# Antibody Fv design against an HTH arsR-type domain-containing protein from Actinomycetes

Target sequence: MSDGALWSALADPHRRAIVALLLERPRPVGEIVEACGLSQPSTSKHLKVLREAGLVRVRQDAQRRVYALDPAPIAELDAWLAPYRKLWNRSLDALGRRLDETAPDDPEED

Starting Fv, with heavy chain (HC) and light chain (LC) each numbered sequentially: VH: QVQLVQSGAEVKKPGASVKVSCKASGYTFTSSYMHWVRQAPGQGLEWMGEISPYDGYTNYNEKFKSRVTMTRDTSTSTVYMELSSLRSEDTAVYYCARPLIFSAFDLWGQGTTVTVSS VL: DIQMTQSPSSLSASVGDRVTITCRASQGIDRDLAWYQQKPGKAPKLLIYSASYLHTGVPSRFSGSGSGTDFTFTISSLQPEDIATYYCQQYFTIPSTFGQGTKLEIK

Structure prediction before any mutation:
């Protein structure tokens, strides 16, 4: 999966809405078209971009095409965020040490 | 805790039917298809079919299509697989499994042993 | 139906060895391939999906590669707890099909 393709795919708010629908469950294409509030050709173009970025998979089930979210690119995004979470945690640890000099424990992390 | 818990072992005679249950807990039951995979003693894994718990839609392996029925009960978060006209070749452990993607299974039931003998 | 052929059917290796298992599809399956570990009396456990992505909680010594028809599963440094039978699975088409399995033993 290309970093550029993933980020470009998620930049569009309609595509993020489609991803959110599929996070809940796999859906036949007809449900996605209805939920998006876009024309069928526009929805199909968005689905094509998502599929080519690897974010969604499609399978033909007899009379319907069913789309599902592919978890692999989402796992890559989570891994990309990990160093930022660690940096944030280091900052919270430093703040907690300062607060221990005058007050009780800092109860929260990022 | 996320788990799939299956019904207990069954002993059946040829020609009978068996119905195996698979109860899901710890996740939204309707969010994923449920699959059935069997494994004969000392053998590999064989995909039997799948059901959407959301709407009951099914896809069966053609090998079993005439003899298998999958159903679900959303009120109990339970999927059922019924196999009819049992033969000795149907002796196997039957697993339910939840897909990560369409057929990559990240969660499996403990298995149900079905023994078909005269 | 797509046939999945694993090689070898069994193998024996020492702790610390690099272990490689191959899986070949009878027709192209893109990257729609998973690898499973199964210990006696237990359900299979997912190790790798989409040919190369480690499932959550799987140790980094496990890896997978390939696309199309030829796929490879590797354990970089064999551990005693890795004794099991390993299966590949295609989920490109229905019916989904599995390789015949590779039984891995420790010398």
């Amino acid at each position: 999966m290309s970093d550029g393709a993933l980020w470009s795919a998620l930049a569009d708010p309609h595509r993020r809405a489609i991803v959110a629908l599929l996070l809940e469950r796999p859906r036949p294409v007809g449900e996605i078209v209805e939920a998006c509030g876009l024309s069928q050709p526009s929805t199909s173009k968005h689905l094509k971009v998502l599929r080519e970025a690897g974010l969604v998979r499609v399978r033909q089930d007899a009379q319907r095409r069913v789309y599902a979210l592919d978890p692999a690119p989402i796992a890559e995004l989570d891994a990309w965020l990990a160093p930022y979470r660690k940096l944030w945690n280091r900052s919270l640890d430093a703040l907690g040490r300062r607060l221990d000099e005058t007050a009780p424990d800092d109860p929260e992390e990022d | 805790q996320v788990q799939l818990v299956q019904s207990g072992a069954e002993v059946k005679k040829p020609g009978a039917s068996v119905k195996v249950s698979c109860k899901a807990s710890g996740y939204t039951f309707t969010s994923s298809y449920m699959h059935w995979v069997r494994q004969a003693p000392g053998q590999g894994l064989e995909w039997m079919g799948e059901i959407s718990p959301y709407d009951g839609y099914t896809n069966y392996n053609e090998k079993f299509k005439s003899r298998v029925t999958m159903t679900r009960d959303t009120s109990t978060s339970t999927v059922y697989m019924e196999l009819s006209s049992l033969r000795s070749e149907d002796t196997a452990v039957y697993y339910c499994a939840r897909p990560l993607i369409f057929s990559a299974f990240d969660l499996w039931g403990q298995g149900t042993t079905v023994t078909v003998s005269s | 139906d797509i046939q999945m052929t694993q090689s070898p059917s069994s193998l024996s290796a020492s702790v610390g060895d690099r272990v490689t298992i191959t899986c070949r599809a009878s027709q192209g399956i893109d990257r729609d391939l998973a690898w499973y570990q199964q210990k006696p009396g237990k359900a299979p456990k997912l190790l790798i999906y989409s040919a190369s992505y480690l499932h959550t909680g799987v140790p980094s010594r496990f890896s997978g590669s390939g696309s199309g028809t030829d796929f490879t599963f590797t354990i970089s440094s064999l551990q005693p707890e890795d004794i099991a039978t390993y299966y590949c699975q295609q989920y490109f088409t229905i019916p989904s099909t599995f390789g015949q399995g590779t039984k891995l033993e420790i010398k």

All structures and binding changes described here are computational predictions, not experimental observations.

## Round 1: HC S52Y / LC D32W

HC S52, in CDR-H2, only grazed target R64, while LC D32, in CDR-L1, formed a salt bridge with target R57. The double mutant ranked better than the start and became the working design.

HC Y52 lay against target P26 and hydrogen-bonded to its backbone. LC W32 traded the salt bridge for packing against target R57 and D70, and the LC Y91 and F92 backbones gained hydrogen bonds to target R57. Aromatic faces suit both proline and arginine, so either mutation could have helped.

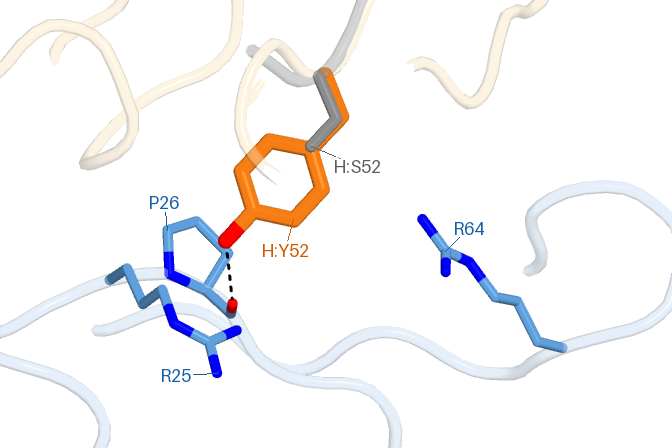
HC S52Y near target R25, P26 and R64, with the old side chain gray, the new one orange and target residues blue. Throughout, dashed lines are the polar contacts of just the one model drawn; a bond that most other predictions lack is treated as absent in the text.

## Round 2: LC W32D/S50M

LC W32 rested on target R57 and D70, and LC S50, in CDR-L2, brushed target D70 and A72. This pair ranked worse and was dropped.

LC D32 restored the salt bridge, but M50 found no lasting contact. HC I101 lost target D70, and LC Y49 lost target P71 and A72. Tryptophan's broad face may be worth more than a charge pair here, though the methionine could also have disturbed the packing.

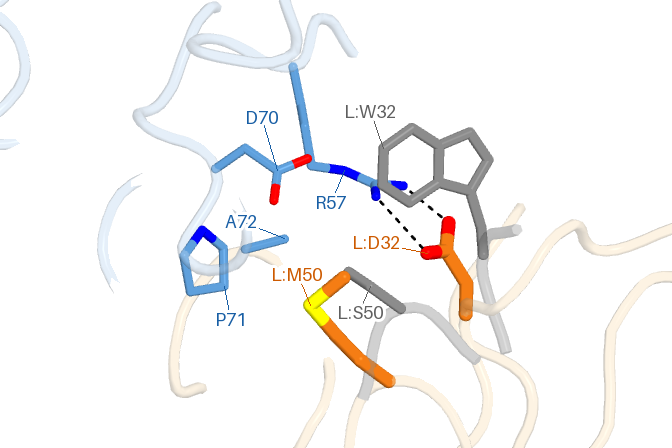
LC W32D/S50M near target R57, D70, P71 and A72.

## Round 3: HC F102E / LC Y53N

HC F102, in CDR-H3, covered target strand residues R57, V58, R59, V66 and A68. LC Y53, in CDR-L2, lay along target helix residues A72 and E76, hydrogen-bonding to the latter. The variant ranked far worse and was discarded.

It could not be placed reliably on the target. Despite the nearby arginines, glutamate probably suited the nonpolar part of the strand surface poorly, and asparagine may have been too short to reach target E76.

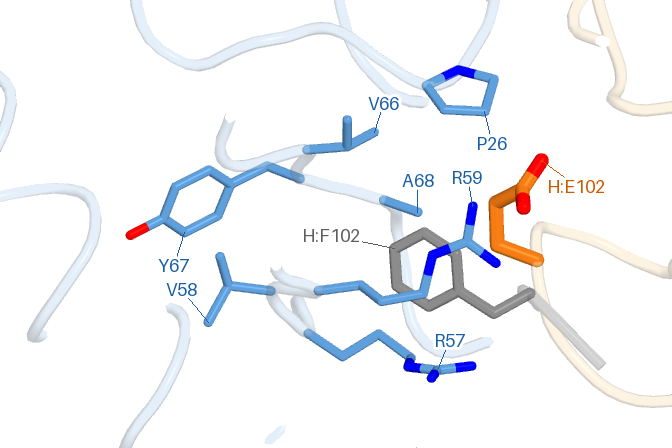
HC F102E near target P26, R57, V58, R59, V66, Y67 and A68.

## Round 4: HC Y52W/Y57N

HC Y52 held target P26. Further along CDR-H2, HC Y57 leaned on target D61 and R64 and hydrogen-bonded to the D61 backbone. Replacing both gave a design that ranked far worse, so the tyrosines stayed.

The binding mode was uncertain. Tryptophan lacks the hydroxyl that likely bonded to target P26, and asparagine offers little packing surface, so either change may have loosened the loop's hold.

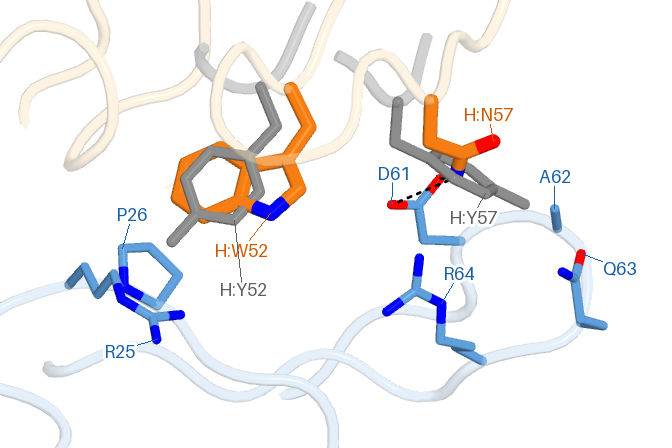
HC Y52W/Y57N near target R25, P26, D61, A62, Q63 and R64.

## Round 5: HC Y52R / LC S50F

HC Y52 made ring and hydrogen-bond contacts with target P26, whereas LC S50 lay just within reach of target D70 and A72. The combination ranked far worse and was set aside.

No dependable complex emerged. Arginine would bring positive charge near target R25 and R64, and phenylalanine might crowd the space that serine occupied.

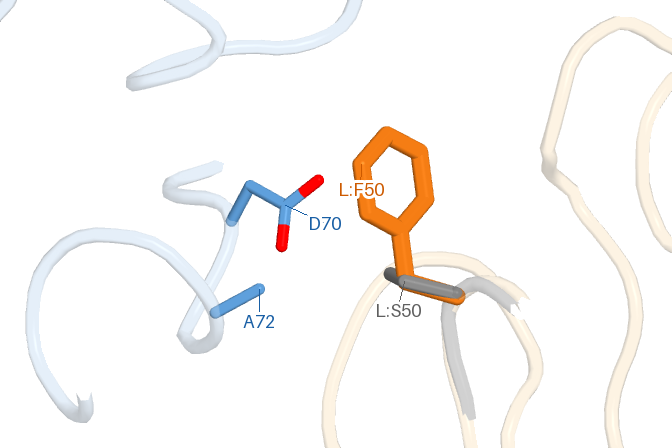
LC S50F laid onto the earlier design's pose, near target D70 and A72.

## Round 6: HC S31G / LC I94Y

HC S31, in CDR-H1, skimmed target E24, R25 and P26, and LC I94, in CDR-L3, sat against target R59. With both replaced, the design ranked worse and was not kept.

HC G31 remained peripheral. LC Y94 and HC Y33 each packed against and hydrogen-bonded to target R59, but hydrogen bonds from HC N59 to target D61 and from the LC F92 backbone to target R57 disappeared. Gains around one arginine may have cost the fit on either side.

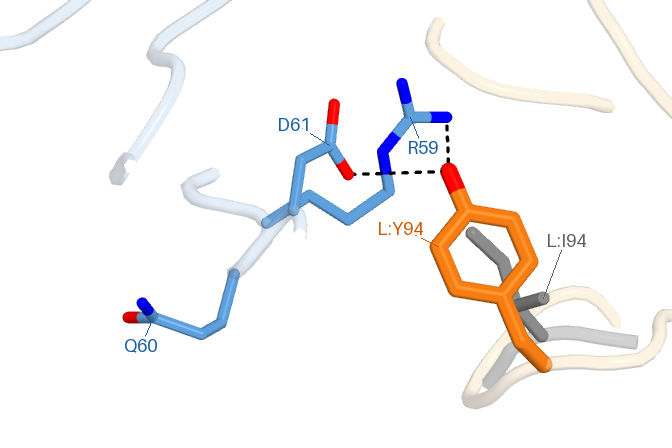
LC I94Y near target R59, Q60 and D61.

## Round 7: HC Y52S / LC Y53R

HC Y52 engaged target P26, and LC Y53 engaged target A72 and E76. The mutant ranked far worse, leaving the working design unchanged.

LC R53 kept target A72 and formed a salt bridge with E76, but HC S52 had no stable partner. Packing also vanished between HC Y57 and target D61, LC W32 and target D70, and LC Y49 and target P71. The new charge pair apparently could not offset this wider loosening.

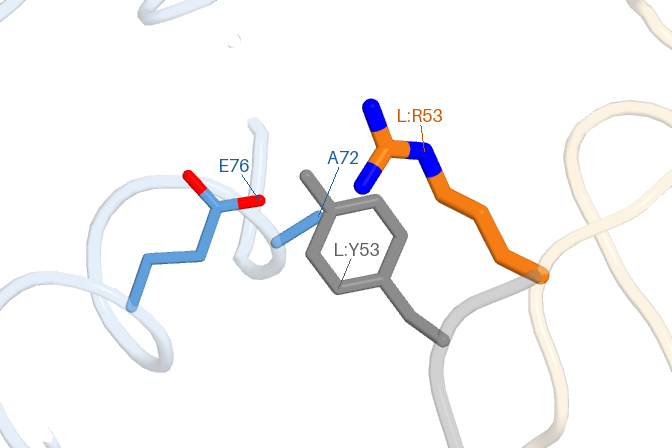
LC Y53R near target A72 and E76.

## Round 8: HC S31F / LC S50P

Both serines made only glancing contact, HC S31 with target E24, R25 and P26, and LC S50 with target D70 and A72. Their replacement ranked far worse and was abandoned.

The prediction gave no trustworthy arrangement. Phenylalanine may have been too bulky beside the target loop, or proline may have distorted the CDR-L2 backbone.

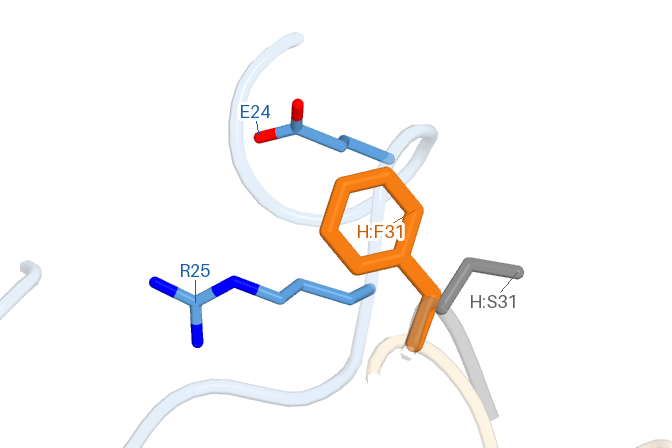
HC S31F near target E24 and R25.

## Round 9: HC Y57R/L100I

HC Y57 contacted target D61 and R64, with a hydrogen bond to the D61 backbone. HC L100, in CDR-H3, rested on target P71. The result ranked better and took over as the working design.

HC I100 kept target P71, although HC I101 lost it. HC R57 lay against target R64 despite their like charges, and HC E50 no longer sat close to target D61. Relief of that acidic pairing may have helped, but the contacts do not clearly explain the gain.

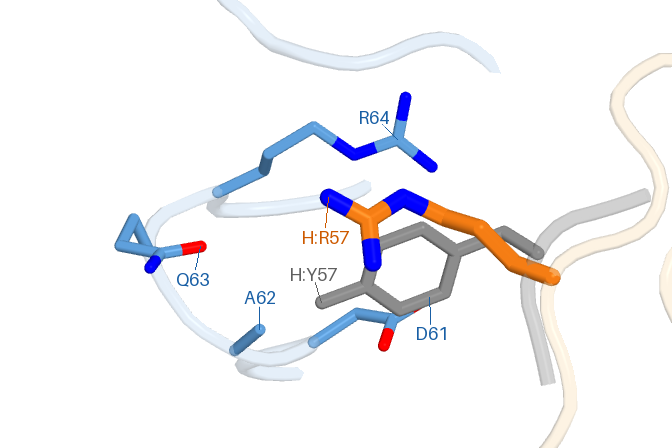
HC Y57R near target D61, A62, Q63 and R64.

## Round 10: HC F102Y / LC Y91F

HC F102 spanned the target strands from R57 to A68, while LC Y91, in CDR-L3, had slight contact with target R57. Adding a hydroxyl to one and removing it from the other ranked far worse, and neither change was retained.

The Fv had no well-defined placement. The HC 102 site may lack room for a polar tip, or the LC Y91 hydroxyl may support the antibody's own loops.

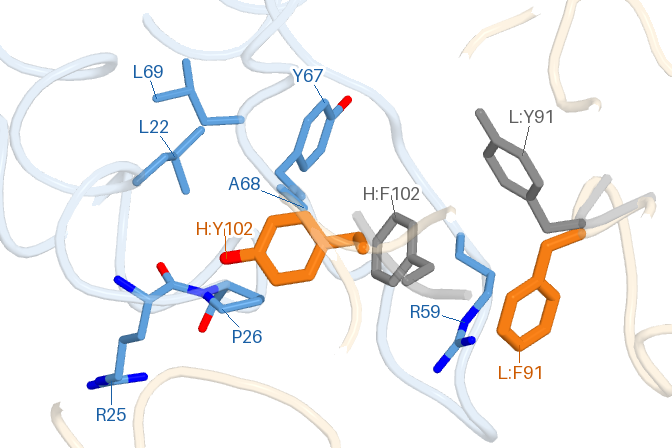
HC F102Y / LC Y91F laid onto the earlier design's pose, near target L22, R25, P26, R59, Y67, A68 and L69.

## Round 11: HC R57Y / LC F92Y

HC R57 sat against target R64, and LC F92 had no persistent target contact at this stage. The two tyrosines ranked worse than the working design and were dropped.

HC Y57 packed against target D61 and R64 and hydrogen-bonded to the D61 and Q63 backbones, while the LC Y92 backbone bonded to target R57. However, HC E50 again approached target D61. That repulsion may have outweighed the added hydrogen bonds.

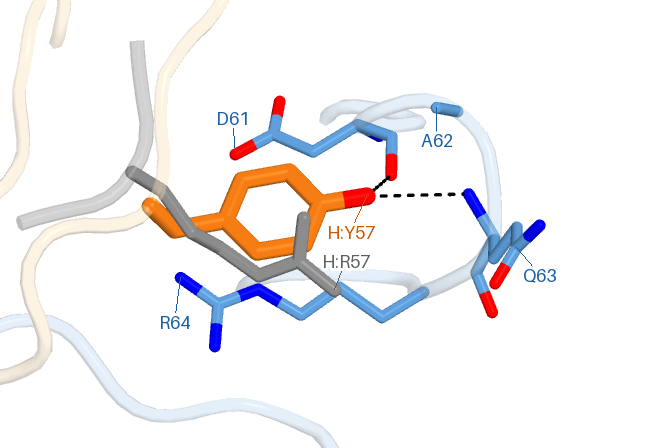
HC R57Y near target D61, A62, Q63 and R64.

## Round 12: HC I101R / LC Y49P

HC I101, in CDR-H3, pressed against target R57 and D70, and the framework residue LC Y49 covered target P71 and A72. This variant ranked far worse and went no further.

Its position on the target was unresolved. Arginine could have crowded or repelled target R57, while proline removed an aromatic contact and may have strained the framework.

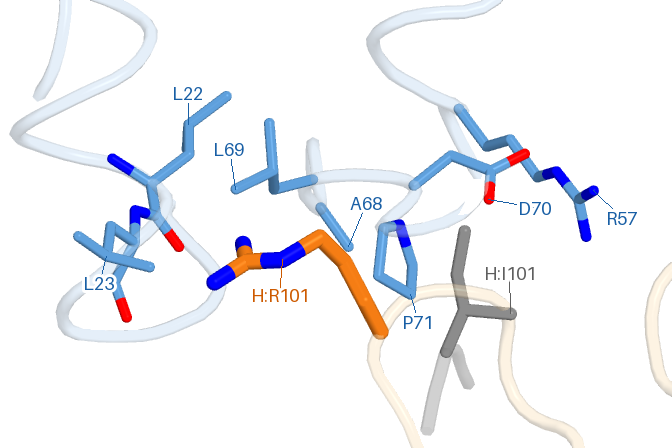
HC I101R laid onto the earlier design's pose, near target L22, L23, R57, A68, L69, D70 and P71.

## Round 13: HC T30V/R57N

HC T30, in CDR-H1, lightly touched target R25, and HC R57 lay alongside target R64. The pair ranked worse, so the working design stood.

HC V30 made no lasting contact, and HC N57 only grazed target D61 and R64. HC S31 gained a hydrogen bond to the target E24 backbone and HC I101 regained target P71, but these seemingly did not make up for the shorter side chain at HC 57.

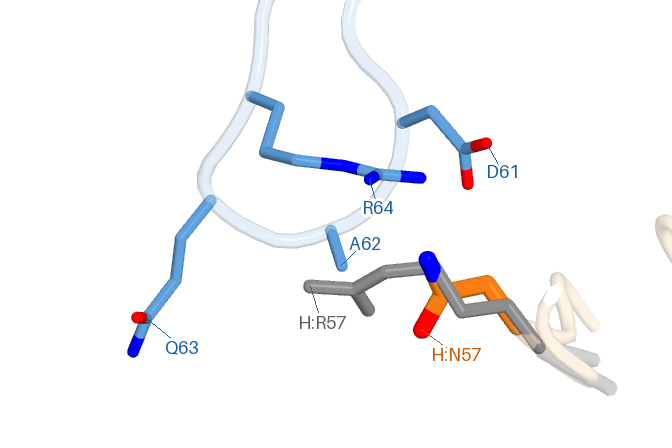
HC R57N near target D61, A62, Q63 and R64.

## Round 14: HC Y33V/S103E

HC Y33, in CDR-H1, lay against target P26, and HC S103, in CDR-H3, brushed target R59. Together the mutations ranked far worse and were discarded.

No reliable binding mode was found. Valine probably could not cover the proline as the ring had, and glutamate may have placed a charge in a confined space.

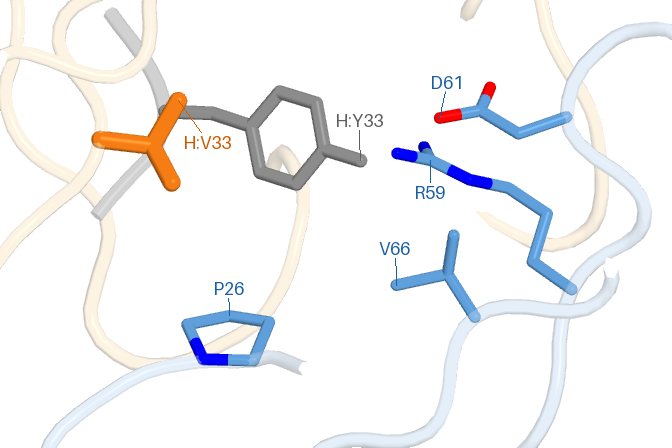
HC Y33V near target P26, R59, D61 and V66.

## Round 15: HC S31G/I101G

HC S31 skirted target E24, R25 and P26, while HC I101 packed against target R57 and D70. The double glycine variant ranked better and became the working design.

HC G31 remained peripheral, and G101 only brushed target A68 and L69. However, HC F102 gained a backbone hydrogen bond to target R57, and HC S103 settled against target P71. HC R57 exchanged its packing with target R64 for a salt bridge to D61. Removing isoleucine plausibly let CDR-H3 sit closer, although neither glycine was tested alone.

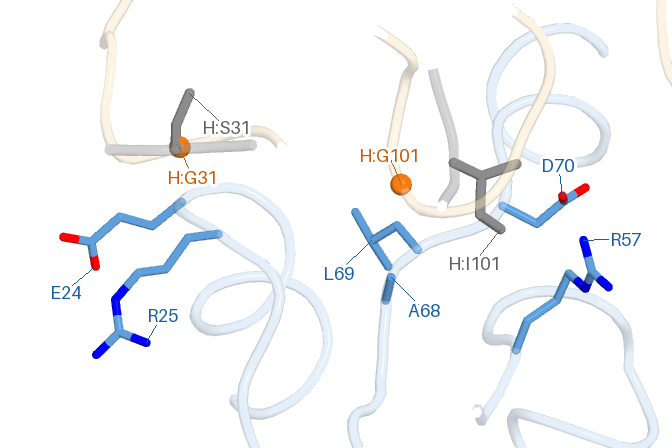
HC S31G/I101G near target E24, R25, R57, A68, L69 and D70.

## Round 16: HC F102W / LC W32D

HC F102 now contacted target R57, V58, R59, V66, Y67 and A68, with its backbone bonded to R57. LC W32 covered target R57 and D70. The mutant ranked worse and was not adopted.

HC W102 hydrogen-bonded to the target V66 backbone but lost V58, Y67 and the bond to R57. LC D32 again swapped packing for a salt bridge, and HC R57 returned to packing against target R64. The larger ring may have seated less well, though the loss of LC W32 could also explain the result.

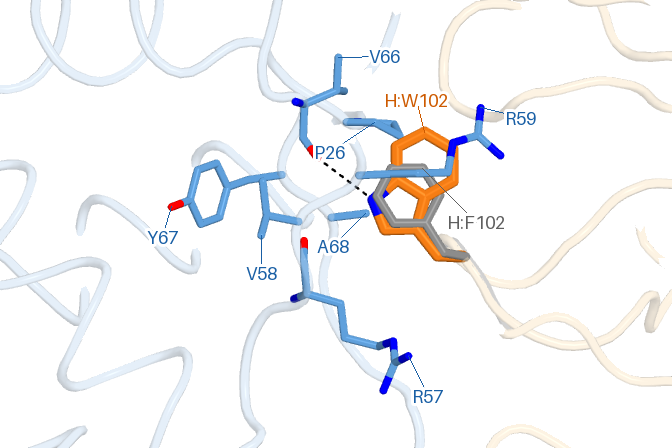
HC F102W near target P26, R57, V58, R59, V66, Y67 and A68.

## Round 17: HC G31D/F102D

HC G31 lay at the margin of target E24, R25 and P26, and HC F102 covered the target strands. The aspartate pair ranked far worse and was dropped.

The complex could not be modelled with confidence. HC D102 probably left nonpolar surface uncovered, and HC D31 may have been repelled by target E24.

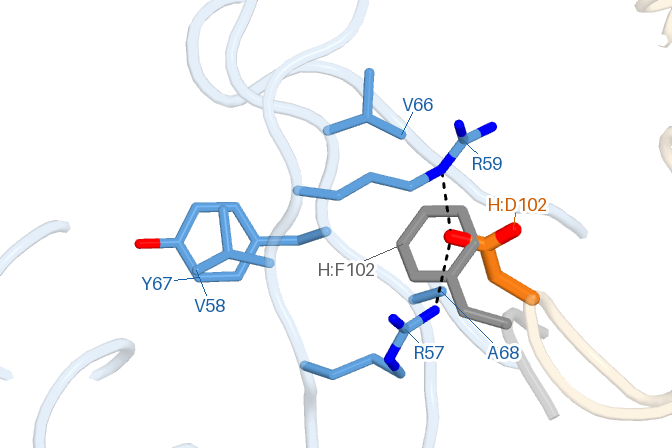
HC F102D near target R57, V58, R59, V66, Y67 and A68.

## The final design

The best design came from round 15 and carried HC S31G/S52Y/Y57R/L100I/I101G and LC D32W. It ranked far better than the start, with a confidently predicted interface.

Final sequence: VH: QVQLVQSGAEVKKPGASVKVSCKASGYTFTGSYMHWVRQAPGQGLEWMGEIYPYDGRTNYNEKFKSRVTMTRDTSTSTVYMELSSLRSEDTAVYYCARPIGFSAFDLWGQGTTVTVSS VL: DIQMTQSPSSLSASVGDRVTITCRASQGIDRWLAWYQQKPGKAPKLLIYSASYLHTGVPSRFSGSGSGTDFTFTISSLQPEDIATYYCQQYFTIPSTFGQGTKLEIK

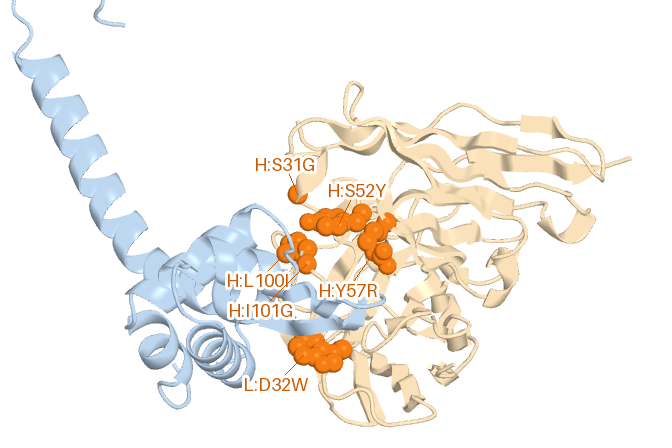
The final complex, with the target pale blue, the binder pale orange and side chains that differ from the start as orange spheres.

## What this target wants from a binder

The predictions favored phenylalanine at HC 102, covering the target strands around V58, V66 and A68. Every variant that replaced it ranked lower, although each carried another mutation. Neighboring glycine at HC 101 appeared to make room, with HC I100 and S103 against target P71. Target R57 was best served by tryptophan at LC 32 and backbone hydrogen bonds from HC F102, LC Y91 and LC F92.

Tyrosines were favored on both flanks: HC Y33 and Y52 at target P26, HC Y54 at target R25, and LC Y49 and Y53 along the target helix bearing P71, A72 and E76. Complementary charges suited target R59, D61 and R64, paired with HC E50, R57 and D55 respectively.

The predictions argued against acidic residues at HC 102, bulky residues or proline at LC 50, and trading aromatic packing for a salt bridge at LC 32 or 53. Added hydrogen bonds were no guarantee of a better rank. Because all mutations came in pairs, these preferences are inferences, strongest where a pattern recurred across rounds.